How can a small protein grip a surface that is part exposed strand, part helix and part loop? A strand edge offers backbone hydrogen bonds, while the helices beside it mix greasy side chains with charged ones, and a binder has to accommodate all of them at once. That was the problem posed by our target, an acyl dehydratase from Actinomycetes.

The target sequence was: MRREFSQIGIGDEIEEQSHRPTQVQLFRYSAVTWNSHRIHYDRPYAEKEGYPDVLVQSHLHGAFLTKLCTDWMGEDGRLVRLALRVRRFAVPGDVLVCRGTVVDKAVVDGEGRVTLRLEEVRSDGEVCAPGEAVVAFPLAET

The starting minibinder, 66 residues long, was: FSEYIVKYDSKTGLLVLEGDPRNTKALTLAQIAIGLAIDEGGPKGLSPEESIARLKKRMLQFFKNQ

Structure prediction before any mutation:
């Protein structure tokens, strides 16, 4: 997929993505990312800490929003920065919907930069993680 | 549940969790892609070939942007 800076509009909504994490996914993500915190893969431990199940990693919430951006930007895009706040926990079986809107575009340092407002929304309608990203595109040849 | 900040900056190339110095959750986009791709071929019915193709495409995208 190749996305052109000149064709991106403020107000554009990028294609939604949804994720339904499983306990196995969280365990494998901890293993692959060297995250040893038991709260993500040890249910008795998480229950002792007052949670209903193991928790989705804050880093995995970030990975989902990162994927939203990198899939949208296509082959010619470059992720410049991204930030999110994980305000609510999620557990296996929750559905997390990732959404984004273009809120700004500008030419900066010889490239086209697009600012996205992001959110990850839990199936009960609560926002788990509001965020933002900046993606850079080459300027079109004349 | 405490609020956590997760950030990426292209200057470092790392997605990081802020505020926990004992936590080493600082990963490149390629490592994130691998971590997500491991589950894409699961019970959703993707063939092994489709799963590998998705991983290759994502990895090539990350390498171009590094």
């Amino acid at each position: 997929m190749r996305r052109e800076f000149s064709q991106i509009g403020i107000g554009d909504e990028i294609e939604e993505q949804s994720h339904r994490p499983t306990q196995v996914q969280l365990f494998r993500y901890s293993a692959v990312t060297w995250n040893s915190h038991r709260i993500h893969y040890d249910r008795p431990y998480a229950e002792k800490e007052g949670y209903p199940d193991v928790l989705v990693q804050s880093h995995l919430h970030g990975a989902f929003l990162t994927k939203l951006c990198t899939d949208w930007m296509g082959e010619d895009g470059r992720l410049v920065r991204l930030a999110l706040r994980v305000r609510r926990f999620a557990v296996p079986g929750d559905v997390l919907v990732c959404r984004g809107t273009v809120v700004d575009k500008a030419v900066v340092d010889g490239e086209g930069r697009v600012t996205l407002r992001l959110e990850e929304v839990r199936s009960d309608g609560e926002v788990c993680a509001p965020g933002e990203a900046v993606v850079a595109f080459p300027l079109a040849e004349t | 549940f405490s609020e956590y900040i997760v950030k990426y900056d292209s200057k470092t190339g790392l997605l990081v969790l802020e505020g926990d110095p004992r936590n080493t959750k600082a990963l490149t986009l390629a490592q994130i892609a691998i971590g997500l791709a491991i589950d894409e071929g699961g019970p959703k019915g993707l063939s092994p070939e489709e799963s590998i193709a998705r991983l290759k495409k994502r990895m090539l995208q990350f390498f171009k942007n590094q």

All the structures and binding effects that follow were predicted by computation, and none was measured.

In the starting model, the binder's first strand paired with the target strand carrying L82, L84 and V86. Its first helix lay against the target's helices, around V32 and A63. Each round compared a variant with the reference, meaning the best design up to that point.

We began with R22E, and modeling suggested that the binder roughly retained its affinity. Neither arginine nor glutamate at this binder loop position made a lasting contact with the target, which may be why reversing the charge mattered so little. The starting design remained the reference.

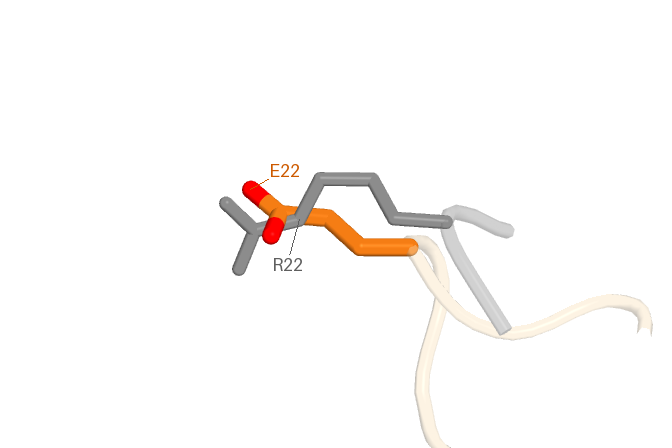
R22E, with the old binder laid onto the new pose and no target residue near enough to draw; close-ups show old side chains in gray, new ones in orange and target residues in blue. Only one of the repeated predictions is pictured each time, with dashes for its possible hydrogen bonds; a bond that most other predictions lack is treated as absent in the text.

Next, Y8T was predicted to leave the binder less able to bind. From the binder's first strand, Y8 had rested against target L79, V80 and R81 and made a backbone hydrogen bond with L82. The threonine variant could not be placed reliably, so we can only infer that the ring's broad surface was missed. Tyrosine stayed.

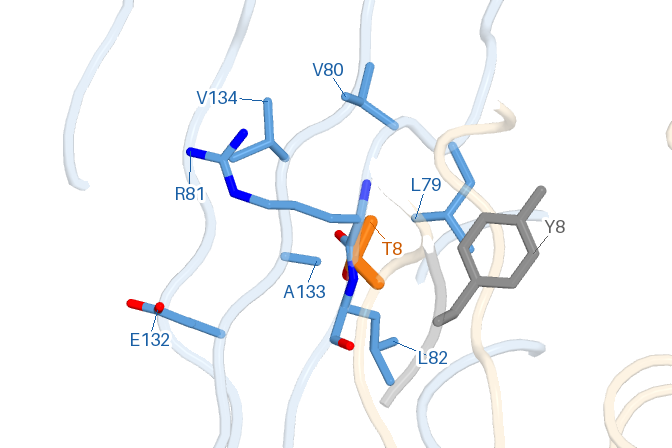
Y8T laid onto the earlier pose, near target L79, V80, R81 and L82.

In the G35I variant, the binder's computed hold on the target was far stronger. Glycine, in the binder's first helix, had only grazed target Y29 and V32, whereas isoleucine packed against both. It plausibly filled a hydrophobic gap, and replacing glycine may also have steadied the helix. Binder R22 gained hydrogen bonds to target S36 and H37 as well. This variant became the reference.

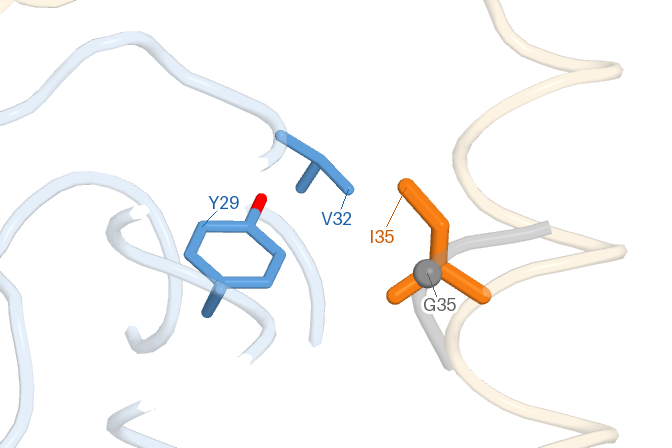
G35I with target Y29 and V32.

Given R22N+Q61H, the binder was expected to bind much as before. N22 gave up the arginine's bonds to target S36 and H37. In the binder's tail, H61 kept the glutamine's hydrogen bonds to the backbone of target G74 and E75, but not G77. Those lost bonds seemed either dispensable or offset by gains elsewhere, and neither mutation was kept.

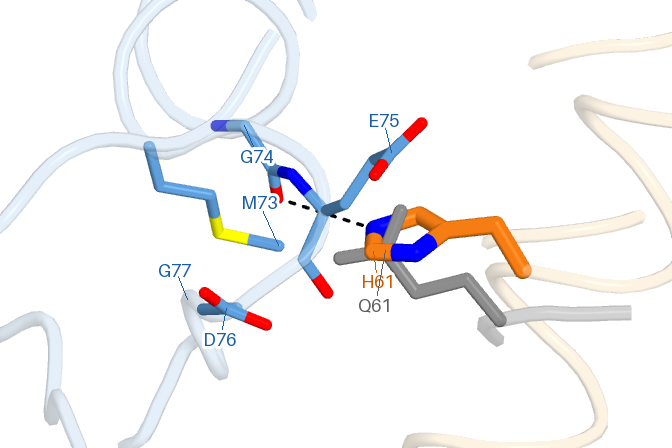
Q61H beside target G74, E75 and G77.

With V6Q+Y8V included, the binder was predicted to fall far short of the reference. Binder V6 had nestled among target S58, H59, G62 and L84, pairing its backbone with L84, just along the strand from binder Y8. No dependable pose emerged. A polar amide in a snug site and the loss of the ring could each have hurt, but this round could not separate them. Both were dropped.

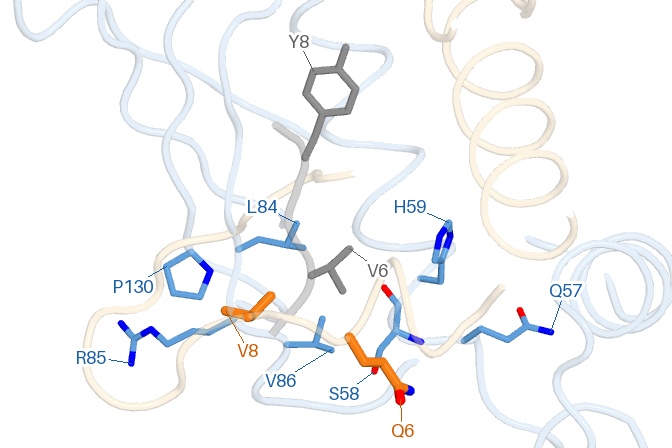
V6Q+Y8V laid onto the earlier pose, near target S58, H59, L84 and V86.

For Y8I, computed affinity fell sharply. Isoleucine kept the backbone bond to target L82 and touched L79 and L82, but no longer reached V80 or R81. Binder S10 also lost its hydrogen bonds to target V80. Apparently being hydrophobic was not enough, and the tyrosine's shape helped seat this end of the strand. The reference stood.

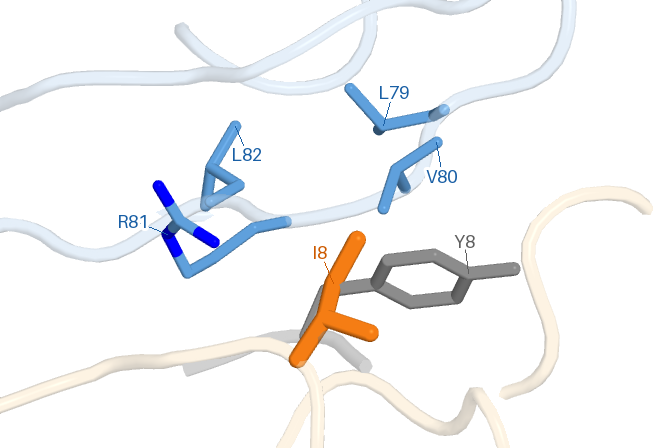
Y8I with target L79, V80, R81 and L82.

Upon L27I, modeling suggested, the binder lost much of its affinity. This loop leucine had lain against target Y29, T33 and H59, and its isomer no longer met Y29. Binder T24 and K25 also lost their backbone bonds to target T33. Moving the branch closer to the backbone probably disturbed the whole loop, and leucine stayed.

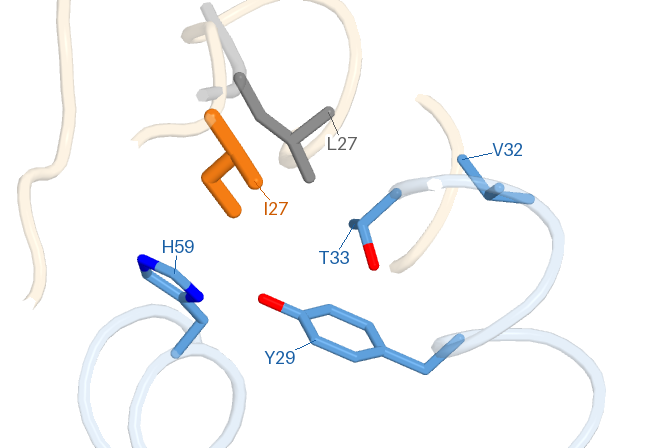
L27I with target Y29, V32, T33 and H59.

The F1Q+M59K variant was predicted to be better able to bind the target. Binder F1 had touched target L55 and the stretch from V86 to F89, yet Q1 held on to nothing consistently. Nor did either residue at binder position 59. Binder T24 gained packing against target T33 and H59, but other contacts disappeared, so the structure gave no clear explanation. Both mutations entered the reference, with the credit undivided.

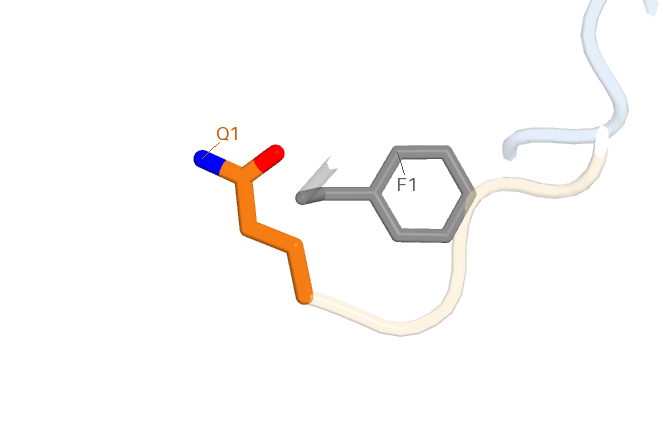
F1Q, with the old binder laid onto the new pose and no target residue within drawing distance.

In the L15K variant, the modelled hold was far weaker. L15, on the binder's second strand, had sat against target H59 and G62, with its backbone hydrogen-bonded to H59. The lysine variant had no trustworthy placement, though burying a charge against that helix would presumably be costly. It was set aside.

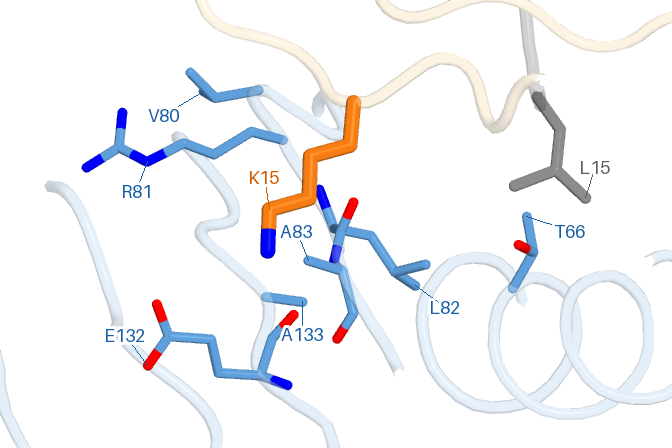
L15K laid onto the earlier pose, near target T66, V80, R81, L82 and A83.

Given I32V, the binder was expected to bind about as well as the reference. Valine is shorter by one carbon, but from the binder's first helix it still met target A63, as isoleucine had. That carbon seemed to contribute little, and the reference kept I32.

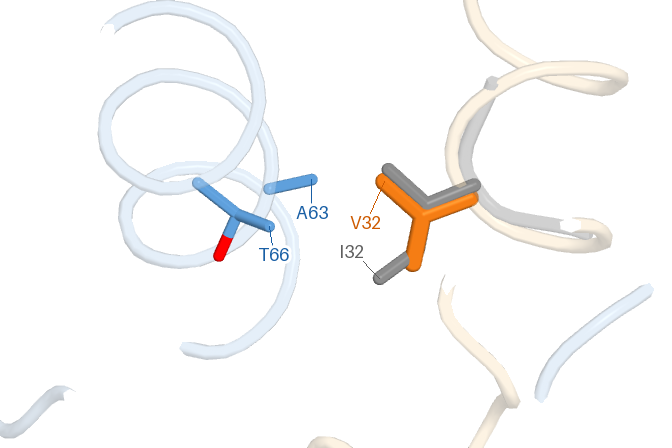
I32V with target A63 and T66.

With L15Q+P48S included, the binder was predicted to underperform the reference. Q15 still touched target G62 and made hydrogen bonds to its backbone and to T66, but lost the leucine's contacts with H59. Position 48, in the binder's second helix, had no stable contact either way. The new bonds may not have repaid burying an amide, although an effect of P48S could not be excluded. Neither went forward.

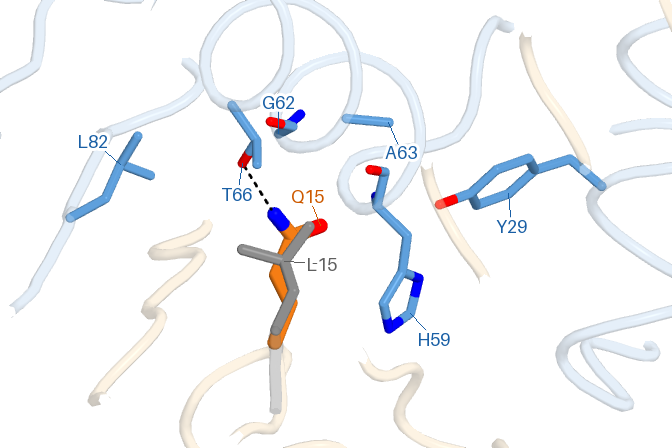
L15Q with target H59, G62, A63 and T66.

For R22D, computed affinity stayed about level. By now binder R22 merely leaned on target H37, and aspartate did the same. As with glutamate and asparagine, the charge of this loop position seemed unimportant. The reference was unchanged.

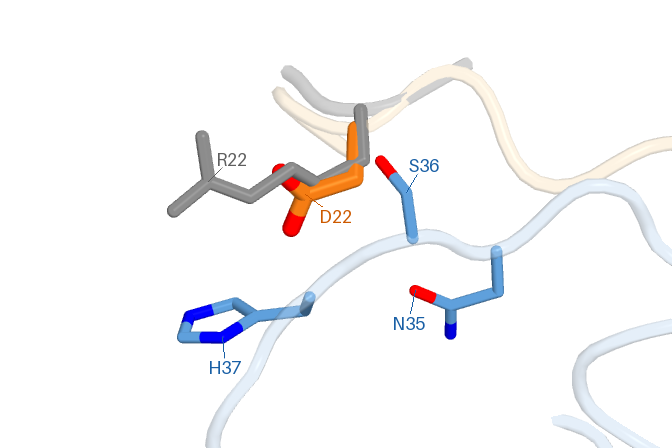
R22D beside target N35, S36 and H37.

Modeling suggested that, upon L36K, the binder lost a great deal of affinity. From the binder's first helix, leucine had covered target A63, F64 and K67. Lysine kept none of those contacts, and the binder shifted on the target. A positive charge was likely ill suited to a nonpolar patch bordered by another lysine, and L36 stayed.

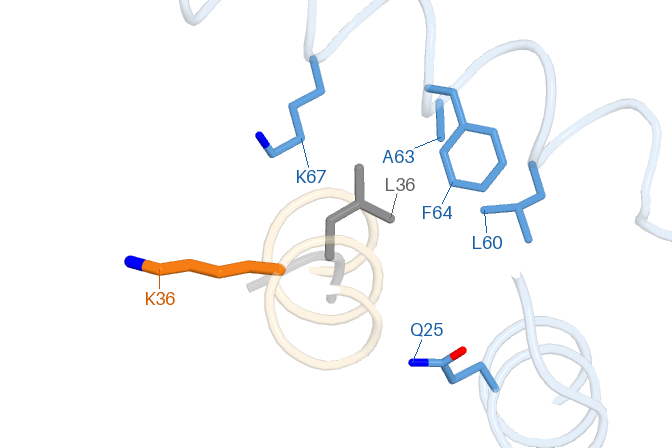
L36K with target A63, F64 and K67.

K25A was predicted to leave the binder less able to bind. The loop lysine had packed against target T33 and shared a backbone hydrogen bond with it. Alanine touched target T33 and H59 but lacked that bond, and neighboring binder T24 lost its packing. The side chain may therefore have helped position the backbone. Lysine was retained.

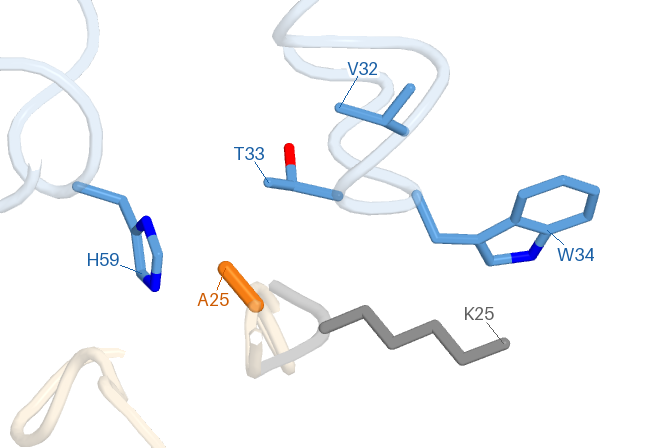
K25A with target V32, T33, W34 and H59.

In the Y8V+T24H variant, the computed hold was much weaker. V8 kept the backbone bond to target L82 but packed against that residue alone, and binder S10 again let go of target V80. In the binder's loop, H24 only brushed target T33 and W34, where threonine had rested on T33 and H59. The strand changes echoed Y8I, but either mutation could have contributed, and both were dropped.

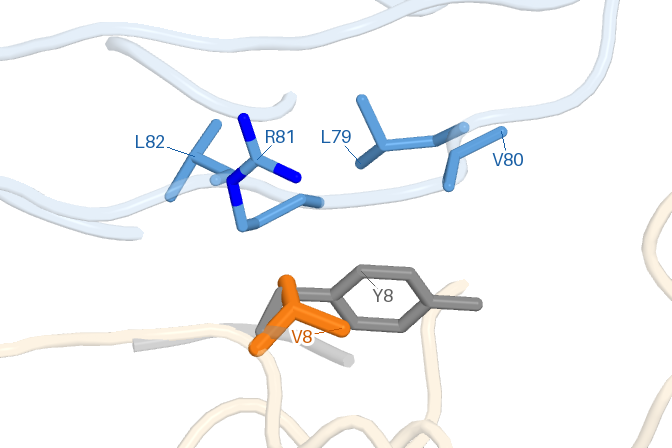
Y8V with target L79, V80, R81 and L82.

Given Y8A, the binder was expected to bind far worse. No reliable pose was obtained, but a methyl group could hardly span target L79, V80 and R81 as the ring had. That reading fitted the other smaller residues tried at this strand position, and Y8 remained.

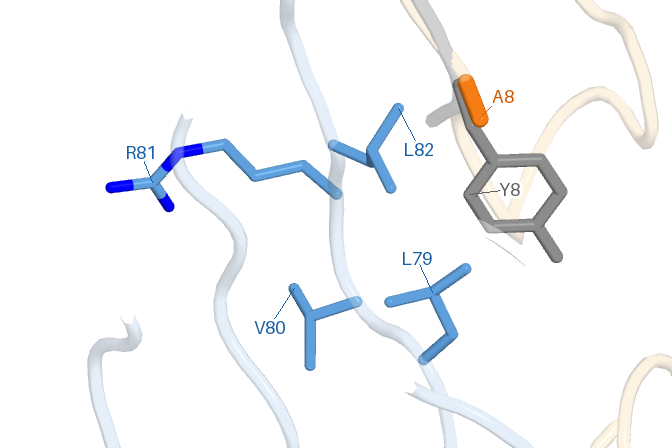
Y8A laid onto the earlier pose, beside target L79, V80, R81 and L82.

With K25T included, the binder was predicted to trail the reference. Like alanine, threonine touched target T33 and H59 without the lysine's backbone bond to T33. Two different short side chains had now given the same picture, suggesting that the longer one supported the loop's conformation. K25 stayed.

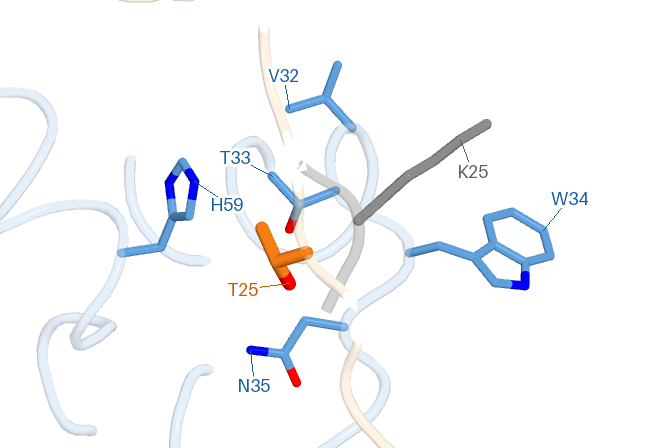
K25T with target T33, W34, N35 and H59.

For L27Y, modelled affinity dropped steeply. Tyrosine kept contact with target T33 and gained packing and a hydrogen bond at V32, but it left Y29 and H59, and the binder's pose moved. Taken with L27I, this pointed to a site that suited the particular shape of leucine. The reference held.

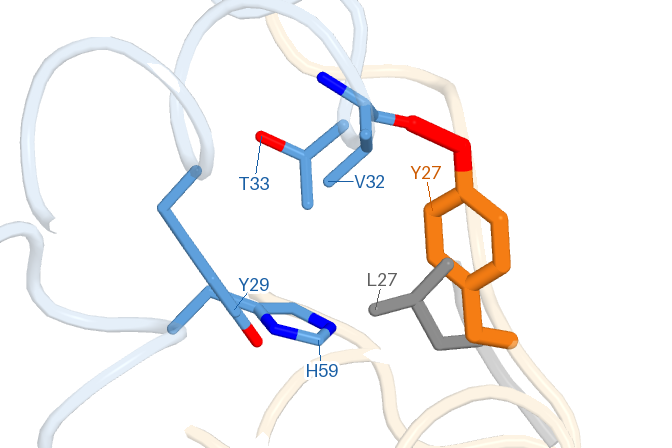
L27Y with target Y29, V32, T33 and H59.

Upon L60P, modeling suggested, the binder gained affinity. Leucine in the binder's tail had made no persistent contact, and proline only skimmed target E75. Its neighbors changed more: binder K59 formed a salt bridge with target D71, and binder Q61 settled against target E75. Proline restricts the backbone, so it may have acted by orienting those residues. The mutation was carried forward.

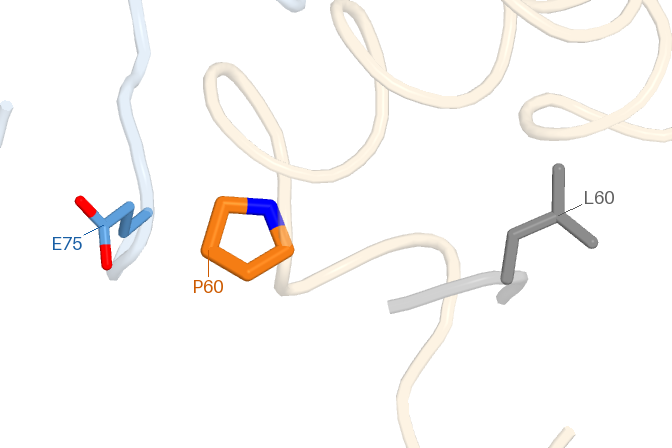
L60P beside target E75, with the old binder laid onto the new pose.

That left F1Q+G35I+M59K+L60P as the best of the series. It was predicted to bind far better than the start, and its interface was modelled with confidence.

Its sequence was: QSEYIVKYDSKTGLLVLEGDPRNTKALTLAQIAIILAIDEGGPKGLSPEESIARLKKRKPQFFKNQ

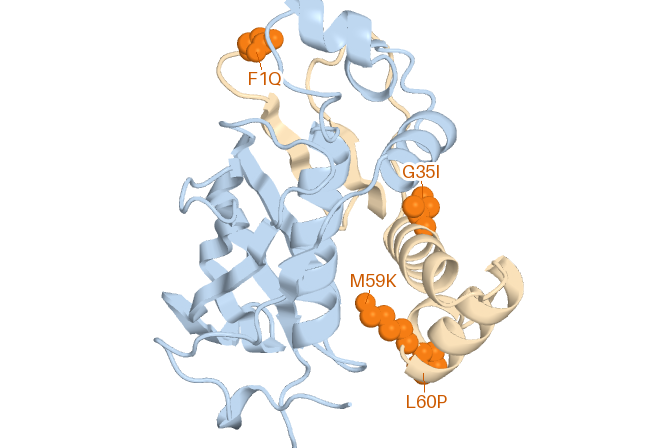
The whole final complex, with the target in pale blue, the binder in pale orange and the side chains that differ from the start as orange spheres.

So what did this target want from a binder? Along its strand edge, the predictions favored backbone pairing through binder Y4, V6, Y8 and S10, with the tyrosine ring at position 8 lying over target L79 to R81. Against its helices they favored well-fitted aliphatic side chains: binder L15 on target H59 and G62, binder L27 among target Y29, T33 and H59, binder I35 on target Y29 and V32, and binder L36 on target A63 and F64. Either isoleucine or valine served at binder position 32.

At the margins, the predictions favored binder K25, with its backbone bonded to target T33, and proline at binder position 60, alongside a lysine reaching target D71. Binder position 22 tolerated varied polar residues, and F1 could be given up, at least in company with M59K. What the predictions disfavored was a smaller side chain at binder position 8, lysine at 15 or 36, glycine at 35, a short residue at 25, and a reshaped side chain at 27, even one that brought a new hydrogen bond.